The target is a DUF4440 domain-containing protein from a Pseudomonadota bacterium, possibly a single domain of the full protein.

Target sequence: MKADQVLDDWQRFLNQGDLENIIRLYSDEAILWGTFSNIIRDSSKLIGEYFEELFEKDNLRVDWGTVYPRVYDGFHLYSGTYEFSYTDNKLVTLPARFTFAIGHEKDAVFKILAHHSSLIPNDPEL

Starting nanobody (VHH), numbered sequentially along the chain rather than by an antibody scheme: QVQLQESGGGLVQAGGSLRLSCAASGSSDDIFQMGWYRQAPGKQREFVAISLFSSTNLAGSVKGRFTISRDNAKNTVYLQMNSLEPEDTAVYYCNVHVGSRRYWGQGTQVTVSA

All structures and effects described here are computational predictions, and none has been checked by experiment.

Trial 1 makes the mutation N57V in the binder's CDR2. N57 rests against target D63 and hydrogen bonds to the backbone of target W64. Predicted affinity decreases, so the starting design stays. V57 touches W64, but the hydrogen bond and the D63 contact are gone. Elsewhere, binder Q33 loses its bond to the target V67 backbone, while CDR3 picks up contacts with target P69 and V71. Valine has no polar side-chain group to offer an exposed strand backbone, which probably accounts for the loss.

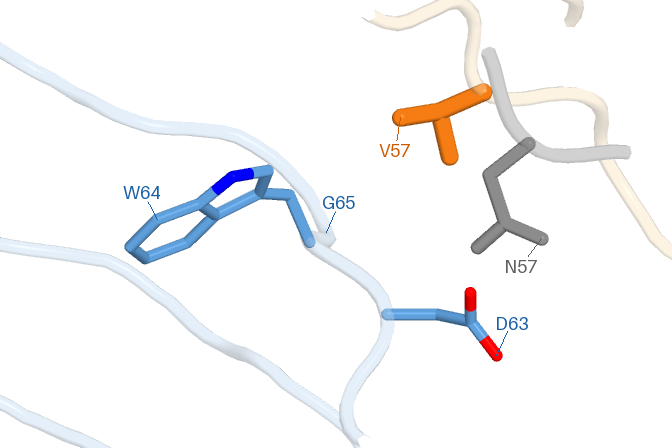
N57V beside target D63, W64 and G65, with the old side chain in gray, the new one in orange and target residues in blue. Here and below, any dashes link polar atoms that lie close in one sampled model; some don't hold up in repeat predictions, and the text doesn't count them.

Trial 2 tries L52I, also in CDR2, where the leucine lies against target W64 and V67. The variant is predicted to bind more tightly and becomes the best design so far. I52 touches the same residues, so the contacts alone do not explain the gain. Isoleucine has the same volume as leucine but branches closer to the backbone, and that shape may fit this hydrophobic patch better.

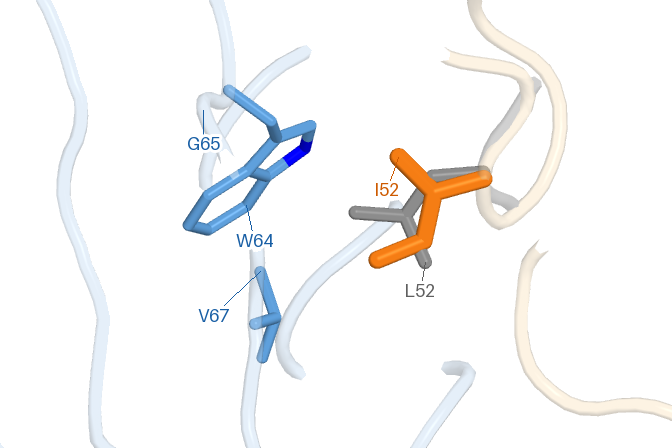
L52I with target W64, G65 and V67.

Trial 3 introduces F53I at the next CDR2 position. The F53 ring sits against D4, L7 and D8 of a target helix and also reaches W64 on a strand. The mutation is predicted to be strongly deleterious and is dropped. I53 keeps D4 and D8 but no longer reaches L7 or W64. New contacts from binder F32 to target L7, and from CDR3 to target P69 and V71, do not make up for this. The shorter side chain appears unable to span helix and strand as the ring does.

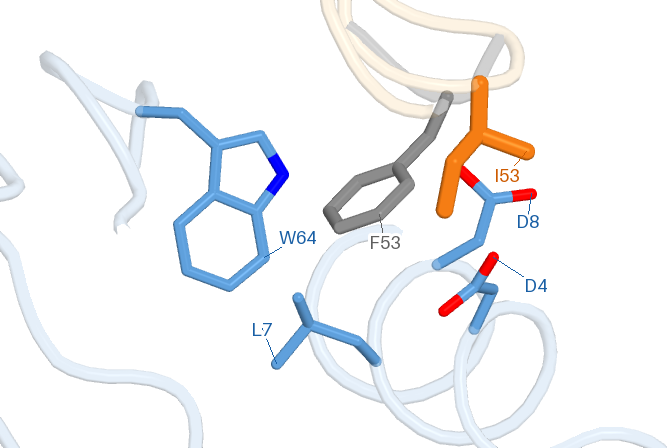
F53I with target D4, L7, D8 and W64.

In trial 4 the mutation is S55Y, replacing a CDR2 serine that hydrogen bonds to Q11 on the target helix. Predicted affinity decreases sharply, and the serine stays. The variant cannot be placed on the target with confidence, so there are no new contacts to read. A plausible cause is that tyrosine is too bulky for a spot where a short hydroxyl side chain already reaches its partner.

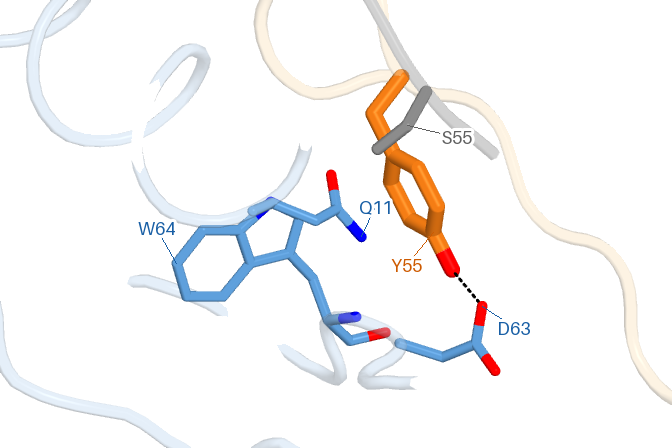
S55Y with target Q11, D63 and W64.

Trial 5 tests I52F, exchanging the binder isoleucine that contacts target W64 and V67. This is predicted to destabilize the complex greatly, and I52 is retained. No reliable binding arrangement emerges. Phenylalanine is hydrophobic too, so the difficulty is more likely the size and flat shape of its ring.

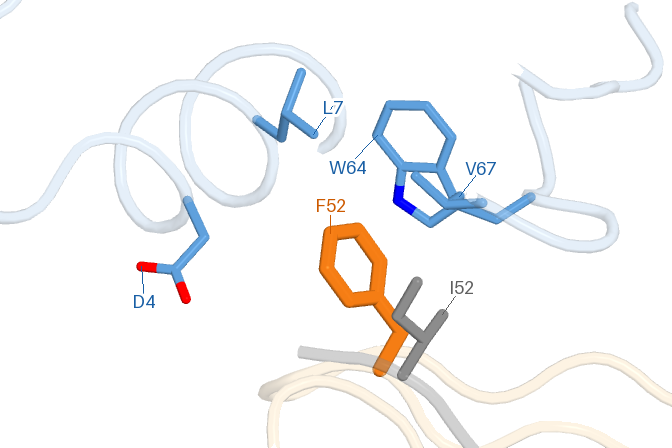
I52F with target D4, L7, W64 and V67.

Trial 6 combines I50P+N57R in CDR2. Binder I50 only grazes target W64, G65 and T66, while N57 contacts target D63 and bonds to the W64 backbone. The pair is predicted to bind far more weakly and is discarded. The modelled complex is too uncertain to interpret, and the blame cannot be divided. Proline could distort the strand leading into the loop. Arginine might seem a match for the acidic D63, but it is probably too long to reproduce the asparagine's backbone bond.

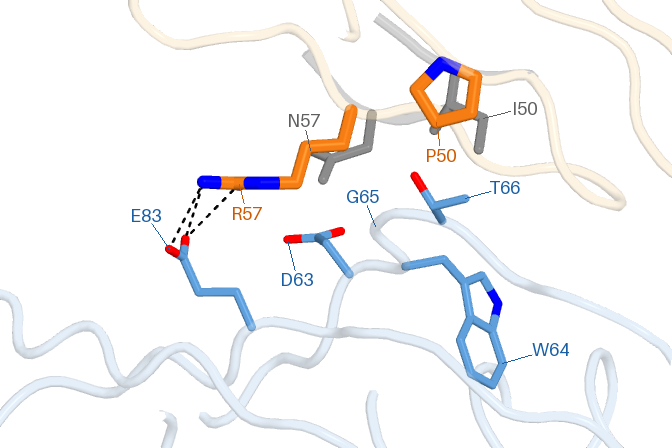
I50P+N57R with target D63, W64, G65, T66 and E83.

Trial 7 makes S28D+H97F. S28, in CDR1, has no consistent contact with the target. H97, in CDR3, hydrogen bonds to the target V67 backbone and lies against Y68. Predicted affinity increases, and both mutations join L52I in the best design so far. D28 still stays clear of the target, while F97 gives up the hydrogen bond and spreads across T66, Y68 and P69. Nearby, binder S100 trades its contact with target R70 for a bond to the P69 backbone, and binder R102 gains a bond to target Y68. Broader nonpolar packing along this strand is an attractive explanation, but neither mutation is tested alone, so the credit belongs to the pair.

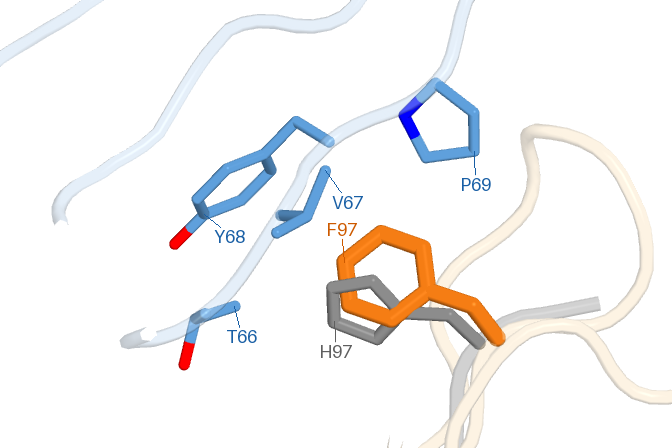
H97F with target T66, V67, Y68 and P69.

Trial 8 turns to CDR1 with Q33G. The glutamine hydrogen bonds to the backbone of target V67. A large drop in predicted affinity follows, and Q33 is kept. The variant has no dependable placement on the target. Glycine removes the bonding side chain and makes the backbone more flexible, and either could matter. With H97 already replaced, the loss of this remaining bond to the V67 backbone may be especially costly.

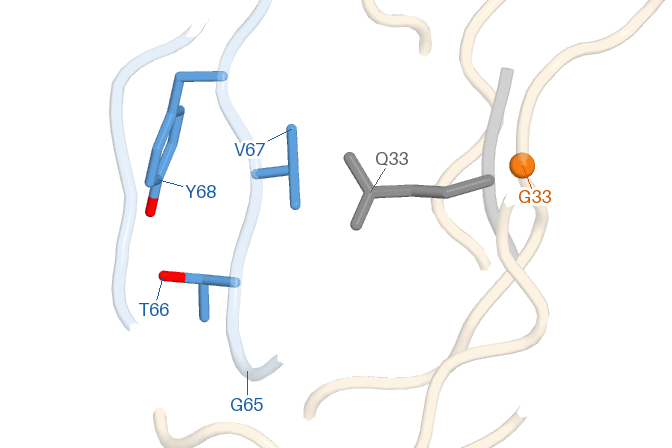
Q33G with target G65, T66, V67 and Y68.

Trial 9 applies I52F again, now in the design carrying S28D+H97F, where I52 still contacts target W64 and V67. Once more the mutation is predicted to be strongly deleterious and is set aside. This time the contacts can be read: F52 keeps W64 and V67 and extends to target L7. However, binder F53 loses L7 and W64, and binder N57 loses D63, while S100 regains target R70. The larger ring seems to win its extra contact by crowding out its CDR2 neighbours.

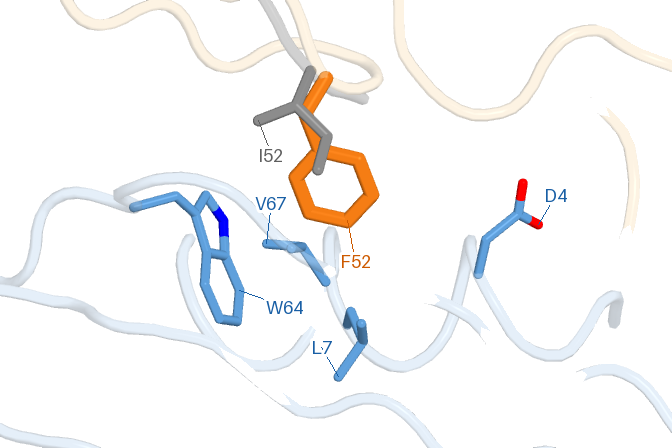
I52F with target D4, L7, W64 and V67.

Trial 10 pairs F97Y+G99W in CDR3. F97 covers target T66, Y68 and P69, and G99 only brushes P69. Together they are predicted to destabilize the complex substantially, and neither is carried forward. Y97 keeps Y68 and P69 but loses T66, and W99 reaches target V71. Binder S100 swaps its bond to the P69 backbone for contact with R70, and binder R102 leaves Y68 altogether. The added bulk, or the loss of a flexible glycine, may shift the loop, though the effects of the two mutations cannot be separated.

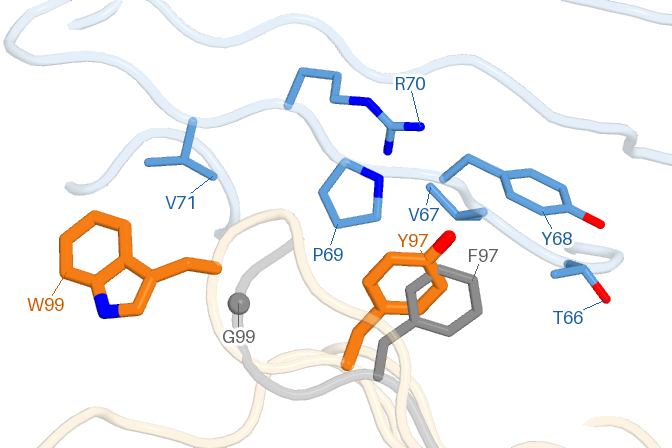
F97Y+G99W with target T66, V67, Y68, P69, R70 and V71.

Trial 11 tries S100N, at the CDR3 serine that hydrogen bonds to the target P69 backbone. The change is predicted to be about neutral, so the best design so far keeps its serine. N100 lies against target R70, bonds to it through its own backbone, and also bonds to the backbone of V71. These contacts replace the P69 bond with no evident net gain, suggesting that a compact polar residue has more than one comparable way to meet this stretch of strand.

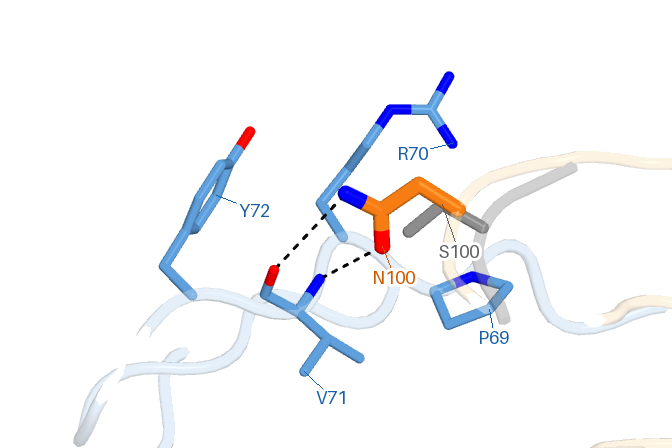
S100N with target P69, R70, V71 and Y72.

Trial 12 replaces two binder serines with S55K+S100Y. S55 bonds to target Q11, and S100 to the target P69 backbone. The double mutant is predicted to bind much more weakly and is not kept. Its position on the target is uncertain. Both mutations put a large side chain in place of a small hydrogen-bonding one. The earlier S55Y result makes position 55 a suspect, but tyrosine at 100 could contribute as well.

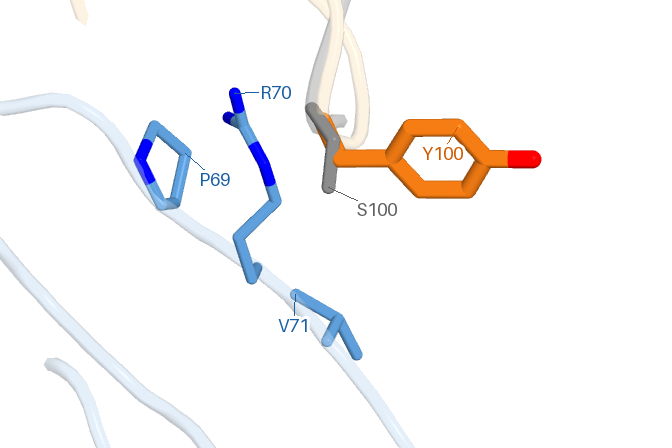
S100Y near target P69, R70 and V71, with the variant laid onto the earlier design's pose.

Trial 13 makes I52L, restoring the original binder residue in place of the isoleucine against target W64 and V67. Predicted affinity decreases steeply, so I52 remains. L52 touches the same residues, and the only other difference is that binder S100 gains contact with target R70. The contacts do not account for so large an effect. Its direction agrees with trial 2, however, supporting the idea that this site is sensitive to side-chain shape.

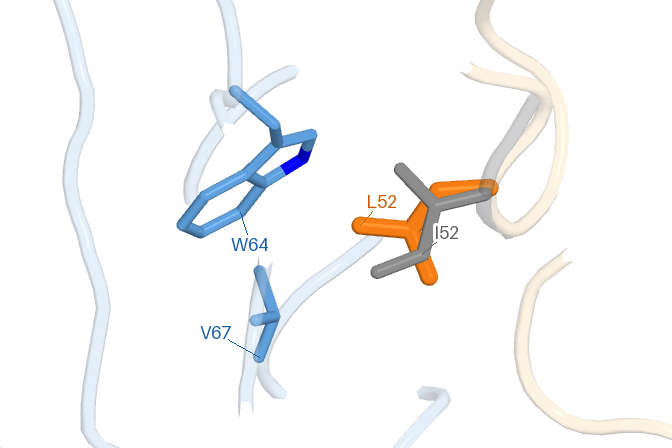
I52L with target W64 and V67.

Trial 14 introduces R102Q in CDR3, where the arginine both lies against target Y68 and hydrogen bonds to it. The mutation is predicted to be beneficial, and the variant becomes the best design so far. Q102 makes only a glancing contact with Y68, so the improvement comes with less contact and is not explained by any new interaction. Perhaps holding a long, charged side chain at this edge of the interface costs more than its bond returns.

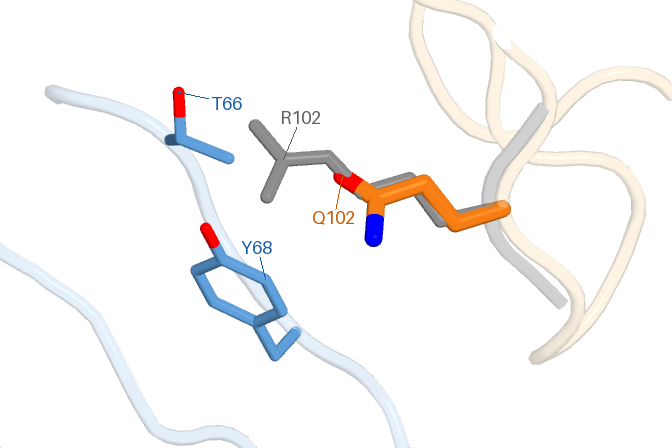
R102Q with target T66 and Y68.

Trial 15 tests F53Y, adding a hydroxyl to the binder ring that contacts target D4, L7, D8 and W64. The variant is predicted to bind far more weakly, and phenylalanine stays. Y53 keeps all of those partners, but binder F32 loses target V67 and Y78, and binder S100 moves from the P69 backbone to R70 and the V71 backbone. The hydroxyl may find no room, nudging the binder out of position. Taken with F53I, this suggests a site that needs the reach of a ring but tolerates little beyond it.

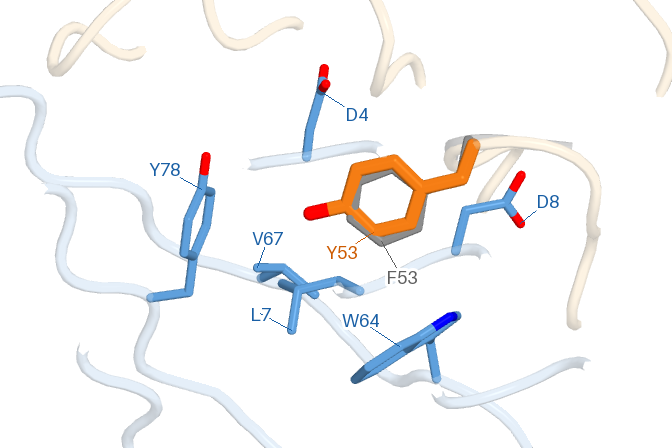
F53Y with target D4, L7, D8, W64, V67 and Y78.

Trial 16 makes S55D, again at the binder serine that bonds to target Q11. This is predicted to destabilize the complex and is not adopted. D55 preserves the hydrogen bond and adds packing against Q11 and W64, but it brings a negative charge close to target D63. Repulsion between the acids probably outweighs the extra contact. Together with the tyrosine result, this points to a position suited to a small, uncharged residue.

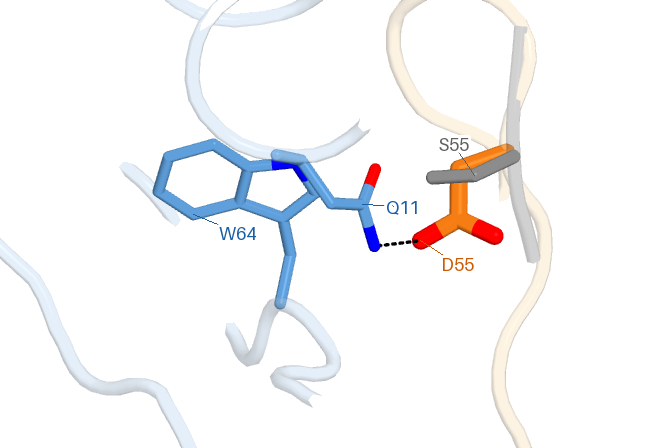
S55D with target Q11 and W64.

The best design overall is that of trial 14, carrying S28D+L52I+H97F+R102Q. It is predicted to bind much more tightly than the starting nanobody, and its interface is modelled with confidence.

Final sequence: QVQLQESGGGLVQAGGSLRLSCAASGSDDDIFQMGWYRQAPGKQREFVAISIFSSTNLAGSVKGRFTISRDNAKNTVYLQMNSLEPEDTAVYYCNVFVGSRQYWGQGTQVTVSA

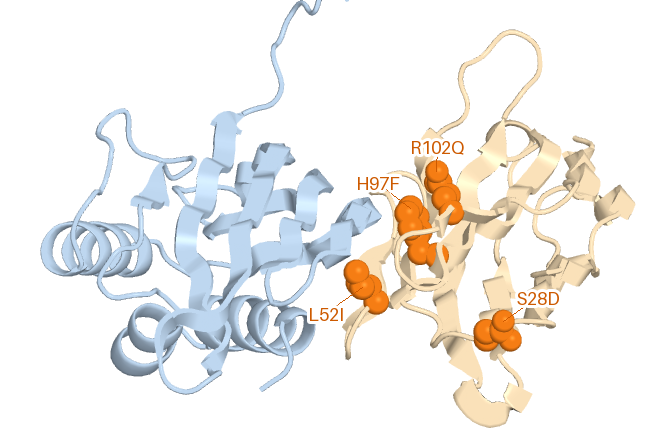
The whole final complex, with the target in pale blue, the binder in pale orange and the side chains that differ from the start as orange spheres.

For this target, the predictions favor a closely fitted hydrophobic centre with polar anchors around it. Binder position 52 wants isoleucine against target W64 and V67, and position 53 wants phenylalanine linking the helix residues D4, L7 and D8 to W64. Binder F97, favored in combination with D28, covers target T66, Y68 and P69. Binder F32, never varied, adds packing on target D4, V67, P69 and Y78.

The favored polar anchors are binder Q33 and N57, bonding to the backbones of target V67 and W64, and a small neutral S55 bonding to target Q11. Binder Y37 and S54 bond to target T66 and D8, though their importance is untested. At binder position 100, serine and asparagine do about equally well, and at 102 glutamine is preferred to arginine.

The predictions argue against leucine or phenylalanine at binder position 52, isoleucine or tyrosine at 53, bulk or negative charge at 55, and removing the hydrogen-bonding side chains at 33 and 57. The combinations I50P+N57R, F97Y+G99W and S55K+S100Y are also disfavored. Extra contacts are a poor guide here, since several variants gain them while disturbing others and lose predicted affinity.